# A nanobody against the Bkd operon transcriptional regulator

The target is the bacterial Bkd operon transcriptional regulator.

Target sequence: MAQSPKLDDTDRRILRELRRDGRLSNARLAEQVGLSATPCWNRVRALEESGVIEGYAALLNQKALGLPDTVLIEVTLERHDDDMLYRFGKALAELPEVMEAYLLTGEYDYLIKVAVAGTQGYEEFLRHKLYKLPGLRHSRSTFVLRTLKRETSVEP

Starting nanobody, numbered sequentially: QVQLVESGGGLVQPGGSLRLSCAASGIIFSEYDAGWYRQAPGKQRELVARSIRGYPTDYADSVKGRFTISRDNDKSTVYLQMNSLKPEDTAVYYCNIMRFDRLSGTMDASWGQGTQVTVSS

Here is the predicted structure of the unmutated complex.
Amino acid sequence: MAQSPKLDDTDRRILRELRRDGRLSNARLAEQVGLSATPCWNRVRALEESGVIEGYAALLNQKALGLPDTVLIEVTLERHDDDMLYRFGKALAELPEVMEAYLLTGEYDYLIKVAVAGTQGYEEFLRHKLYKLPGLRHSRSTFVLRTLKRETSVEP
Amino acid sequence: QVQLVESGGGLVQPGGSLRLSCAASGIIFSEYDAGWYRQAPGKQRELVARSIRGYPTDYADSVKGRFTISRDNDKSTVYLQMNSLKPEDTAVYYCNIMRFDRLSGTMDASWGQGTQVTVSS
Repeated sequence: MAQSPKLDDTDRRILRELRRDGRLSNARLAEQVGLSATPCWNRVRALEESGVIEGYAALLNQKALGLPDTVLIEVTLERHDDDMLYRFGKALAELPEVMEAYLLTGEYDYLIKVAVAGTQGYEEFLRHKLYKLPGLRHSRSTFVLRTLKRETSVEP
Repeated sequence: QVQLVESGGGLVQPGGSLRLSCAASGIIFSEYDAGWYRQAPGKQRELVARSIRGYPTDYADSVKGRFTISRDNDKSTVYLQMNSLKPEDTAVYYCNIMRFDRLSGTMDASWGQGTQVTVSS
């Protein structure tokens, strides 16, 4: 397979506009990139069908939803065979508090990002969810004081 | 250096009882939460019972009413009393202890080597 689709300059302009505002109407998007409506629509459809555009999602305000705190948790398992890593990773992915979970190289096996309601919500997540998972050896939690940048898509 | 030694496993008939013990050394045991997990052949390790200070004891649904976790801080030992044993309780049982340090935000855990429990006629 190609490592990435061949994208011309117009495709890249479309991607830049949608990255900024995924709710743009086709008419406004076409205007922004110098196309008429039908060619613009065809290009967007092609980008969606090829998987260059994976989807669209609302960005949700955690504070407004009662989950104002973000905690980064580094996790190490007692052993590292492939079965344990796979099963533990799957269990992490199923926890609704976990917004992101990564299997890592290096000293820690996983990094997870969780949304919680204050220190009480954090403690309940640890004791009733994370620490019940089998195979934990060590974890380290760091509260996020302030999010300085949040970008969900790479620069096209 | 933390050491955990499990004992009390063995072969038992259905309906019988066993008491598992896990003796801890190298720690201030009263500062730790303690628990028991089990792993049957071909299955994932699962929680059986967990004693968390300040919280109700947490039991797997499959063992509620039959198993009881307890601890003796003076002997640095956690126990699992297993009554009305069933063939599906056959597994290696592992002791686990955990300590959370709120100042550093870290948790450290230790696991025993396991003790075999076999329930068969």

All structures and binding outcomes here are computed predictions, with no affinity measurements behind them.

## The helical face

Phe100Leu, compared with the starting sequence, is predicted to reduce affinity. In the binder's CDR3, Phe100 rests against target Tyr122, Leu126 and Tyr131, and the leucine candidate cannot be placed with confidence. The smaller side chain may cover this hydrophobic patch too thinly in the starting loop.

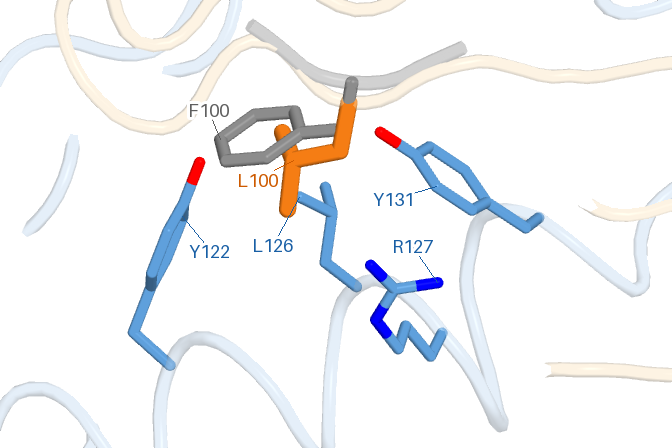
Phe100Leu near target Tyr122, Leu126 and Tyr131, with the old side chain gray, the new one orange and target residues blue. Dashes in these pictures mark polar contacts in a single prediction; some don't hold up in repeat predictions, and the text doesn't count them.

Introduce Tyr55Gln in CDR2 and the modelled binding declines. The binder's tyrosine lies against target Arg127 and His128, while glutamine yields no reliable pose. A flat ring probably suits those planar side chains better than a flexible amide.

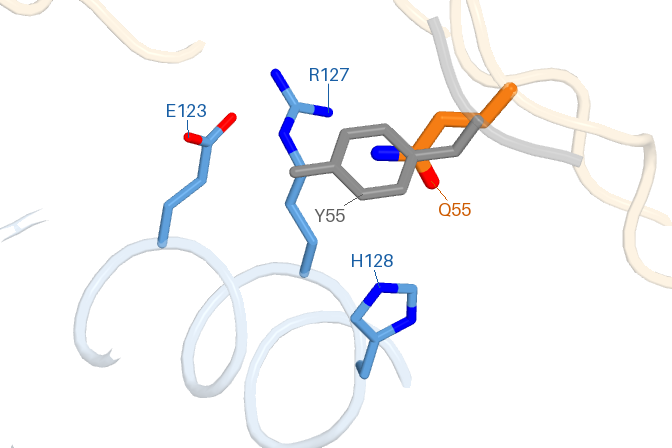
Tyr55Gln near target Glu123, Arg127 and His128.

Following Asp58Ala, also in CDR2, the complex shows impaired binding in the prediction. Asp58 forms a salt bridge with target Lys132. Alanine cannot offer that charge pairing, which may be why its binding mode is uncertain.

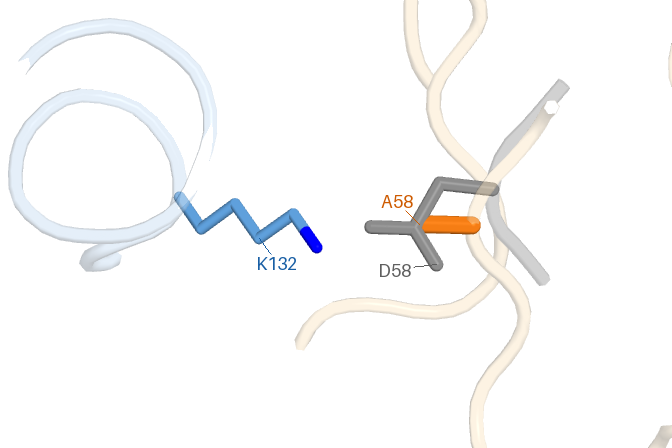
Asp58Ala beside target Lys132.

## The strand edge and Arg127

Asp108Thr in CDR3, relative to the unchanged parent sequence, is predicted to lower affinity. The binder's aspartate hydrogen-bonds to target His138, and the threonine candidate has no dependable placement. A short, neutral hydroxyl side chain seems a poor substitute for the carboxylate.

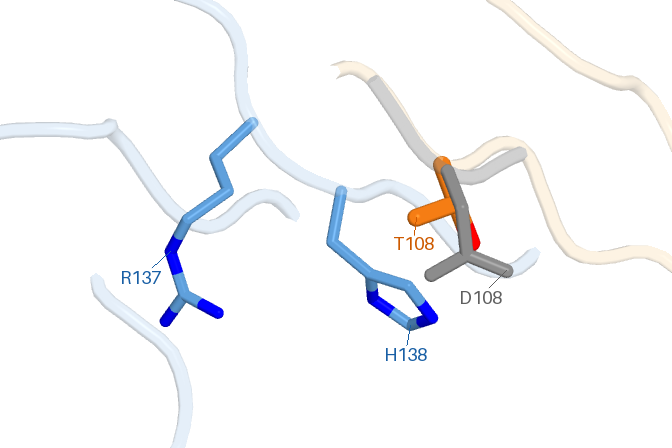
Asp108Thr near target Arg137 and His138.

With Ile52Tyr in CDR2, there is essentially no shift in computed binding. Tyrosine keeps isoleucine's packing against target Arg127 and adds a hydrogen bond to its backbone. However, binder Tyr55 loses contact with target His128, and binder Phe100 with target Tyr131. Gain and losses plausibly cancel, and Ile52 stays.

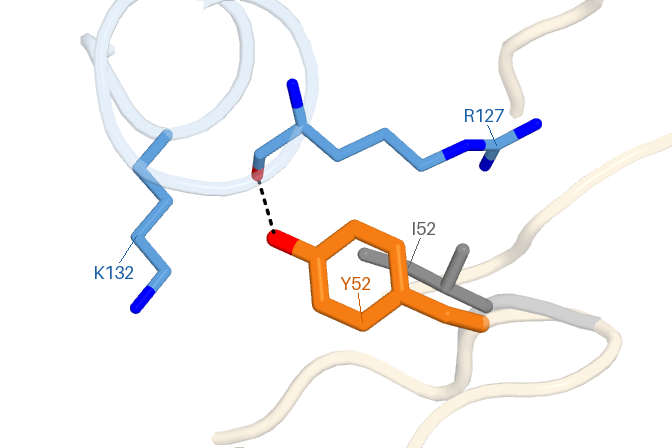
Ile52Tyr near target Arg127 and Lys132.

After Thr106His in CDR3, the complex is predicted to bind far more weakly. Threonine nestles against His138 and Arg140 on a target strand, whereas histidine leaves the pose unresolved. Its ring may crowd those residues, and it lacks the β-branching that favors an extended backbone.

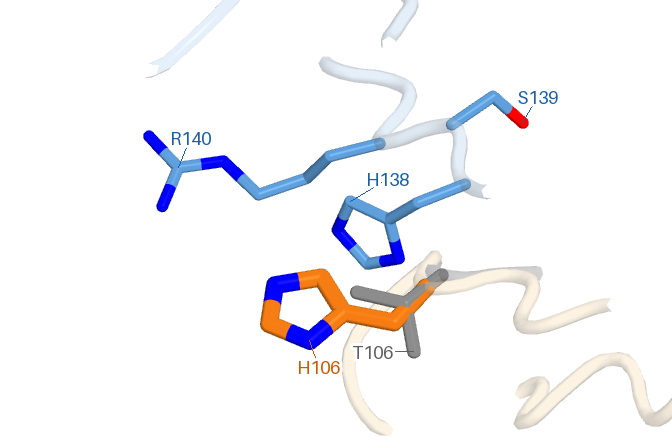
Thr106His near target His138, Ser139 and Arg140.

Asp108Phe, against the same parent sequence, is expected to reduce affinity. Phenylalanine cannot reproduce aspartate's hydrogen bond to target His138, and no trustworthy complex emerges. Hydrophobic bulk apparently does not repay the missing polar group.

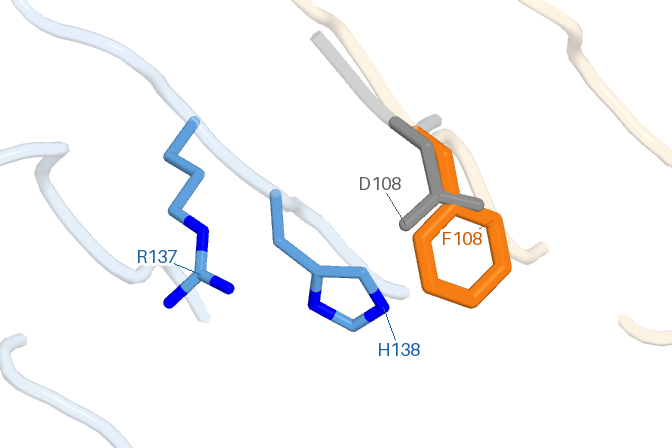
Asp108Phe near target Arg137 and His138.

Bring in Ala109Met and predicted binding drops. This CDR3 alanine touches target Arg137 and pairs with it backbone to backbone. The methionine candidate is not reliably positioned, perhaps because a long side chain prevents so close an approach.

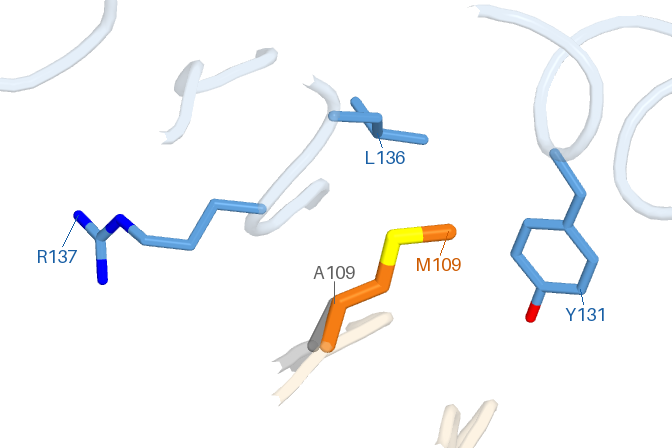
Ala109Met near target Tyr131, Leu136 and Arg137.

## Around Arg127 and Lys132

Following Arg50Glu in CDR2, the modelled complex shows severely impaired binding. The binder's arginine only grazes target Tyr131, and glutamate gives no convincing pose. So faint a contact does not explain the size of the loss, and Arg50 is retained.

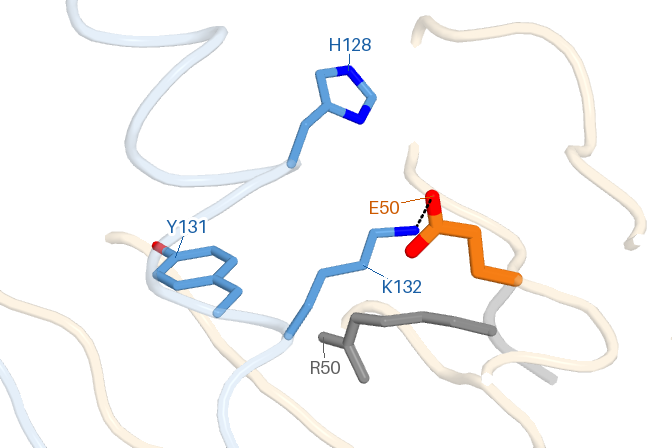
Arg50Glu near target His128, Tyr131 and Lys132.

Asp33Arg in CDR1, together with Tyr55Phe and Asp58His in CDR2, is predicted to cut affinity sharply. In the parent sequence, still the starting design, Asp33 and Asp58 form salt bridges with target Arg127 and Lys132 respectively, and Tyr55 leans on target Arg127 and His128. The candidate's placement is uncertain. Removing acids and adding arginine beside a basic surface is a plausible cause, but the replacements cannot be judged separately.

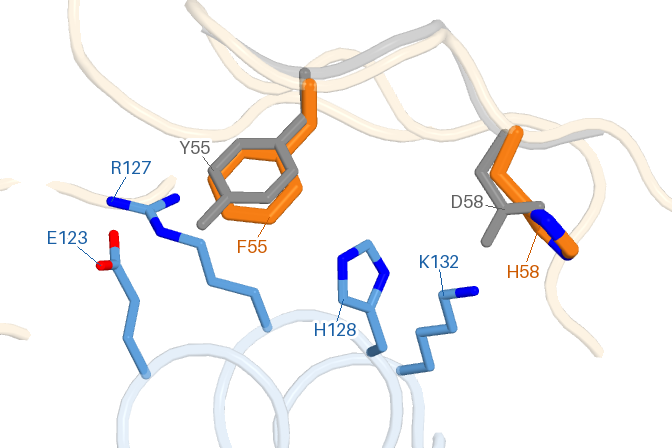
Tyr55Phe and Asp58His, laid onto the earlier design's pose, near target Glu123, Arg127, His128 and Lys132.

Introduce Ile52Leu and the result is an improvement in predicted binding. Leucine sits against target Arg127 just as isoleucine does, so the differences lie nearby. Binder Arg50 now hydrogen-bonds to the Arg127 backbone and packs against target Lys132. Meanwhile, binder Tyr37 loses its hydrogen bond to the target's Tyr131 backbone, and Asp58 its salt bridge. Moving the side-chain branch may let CDR2 settle more favorably. This candidate becomes the parent sequence.

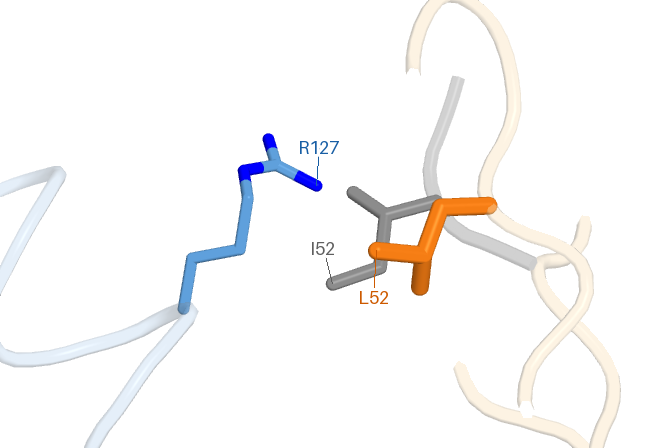
Ile52Leu beside target Arg127.

After Asp58Trp, computed binding is much weaker. Asp58 hardly reaches target Lys132 in this parent sequence, so a broken salt bridge is not a sufficient explanation. The tryptophan candidate has no credible pose, possibly because the indole is too large or because nearby negative charge still helps.

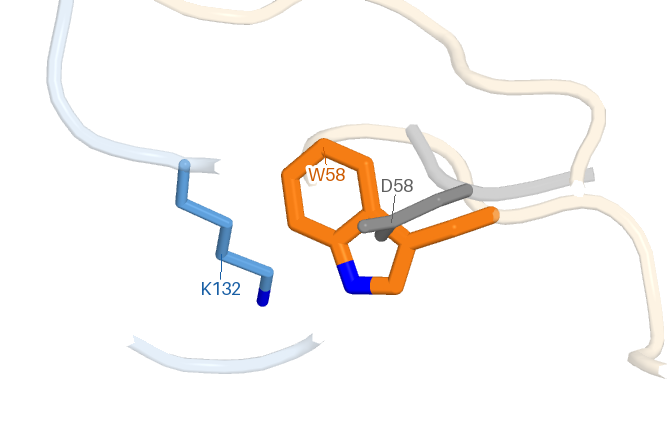
Asp58Trp beside target Lys132.

## CDR3 between helix and strand

Met107Ala, compared with the Leu52 parent sequence, is predicted to enhance affinity. Methionine packs against target Tyr131, Leu136 and His138, while its backbone hydrogen-bonds to His138 and Ser139. Alanine keeps those bonds and the Tyr131 packing, and adds a hydrogen bond from its backbone to Tyr131.

Elsewhere, binder Phe100 loses touch with Tyr131, but the backbone of binder Arg53 bonds to target Arg127, Tyr55 meets target Glu124, and the Asp58 salt bridge returns. Less bulk may allow the loop to seat more snugly. Ala107 is carried forward.

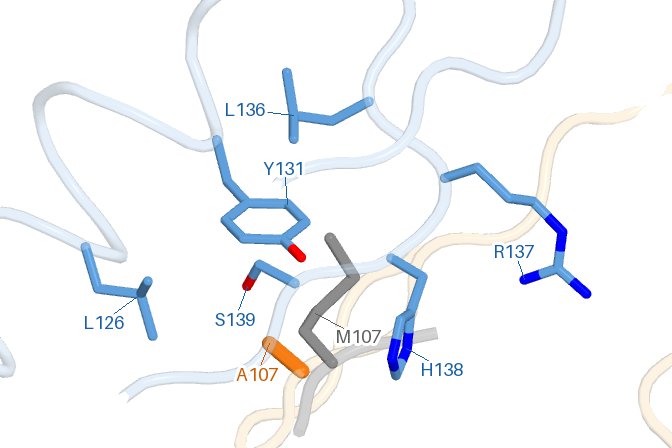
Met107Ala near target Leu126, Tyr131, Leu136, His138 and Ser139.

Add Asp108Tyr and modelled binding falls steeply. Aspartate still hydrogen-bonds to target His138 in the parent sequence, and the tyrosine candidate cannot be placed reliably. With threonine and phenylalanine also faring worse, the site seems to prefer a compact carboxylate.

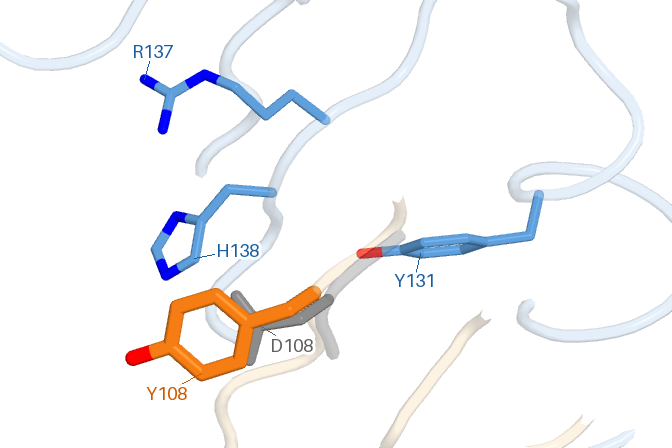
Asp108Tyr near target Tyr131, Arg137 and His138.

Following Phe100Leu, Leu103Gly and Gly105Phe together, the complex shows improved binding in the prediction. Phe105 preserves glycine's backbone pairing with target Ser141 and adds packing against target Tyr122, Ser141 and Phe143. Leu100 keeps phenylalanine's contacts with target Tyr122 and Leu126 and also reaches Glu123. Binder position 103 makes no lasting target contact before or after. Binder Arg102 gains a salt bridge with Glu123, while binder Met98 loses contact with Leu126.

Phe100Leu alone fares worse in the starting sequence, so its effect may depend on its neighbors, perhaps with Phe105 supplying aromatic cover. No single replacement can take the credit, and all are kept.

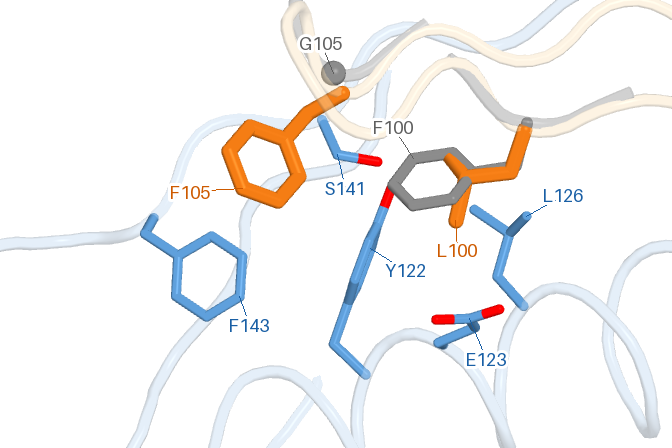
Gly105Phe and Phe100Leu near target Tyr122, Glu123, Leu126, Ser141 and Phe143.

## What the target wants

The best design carries Ile52Leu, Phe100Leu, Leu103Gly, Gly105Phe and Met107Ala. It has a confidently modelled interface and is predicted to bind far better than the start.

Final sequence: QVQLVESGGGLVQPGGSLRLSCAASGIIFSEYDAGWYRQAPGKQRELVARSLRGYPTDYADSVKGRFTISRDNDKSTVYLQMNSLKPEDTAVYYCNIMRLDRGSFTADASWGQGTQVTVSS

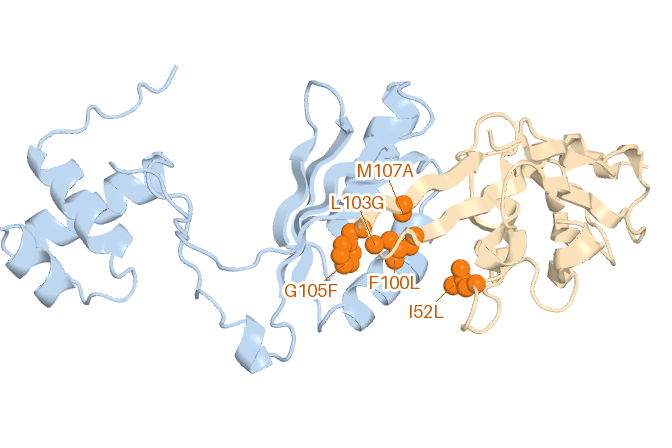
The whole final complex, with the target pale blue, the binder pale orange and side chains that differ from the start as orange spheres.

The predictions favor a CDR3 whose backbone pairs with the target strand from Arg137 to Ser141 through binder positions 105, 107 and 109. Side chains there do best as alanine at 107 and 109, threonine at 106 and aspartate at 108. The target's Tyr122, Leu126 and Phe143 suit hydrophobic cover, supplied by Leu100 and Phe105 in combination with Gly103.

Along the target's helical face, the models favor leucine at binder position 52, tyrosine at 55 and arginine at 50, with Asp33 and Asp58 facing target Arg127 and Lys132. Framework residues Tyr37, Arg45 and Trp111 contact the target around Pro134, though their preferences are untested. The predictions argue against bulk at binder positions 106 through 109, giving up the acids at 58 and 108, and reversing the charge at 50.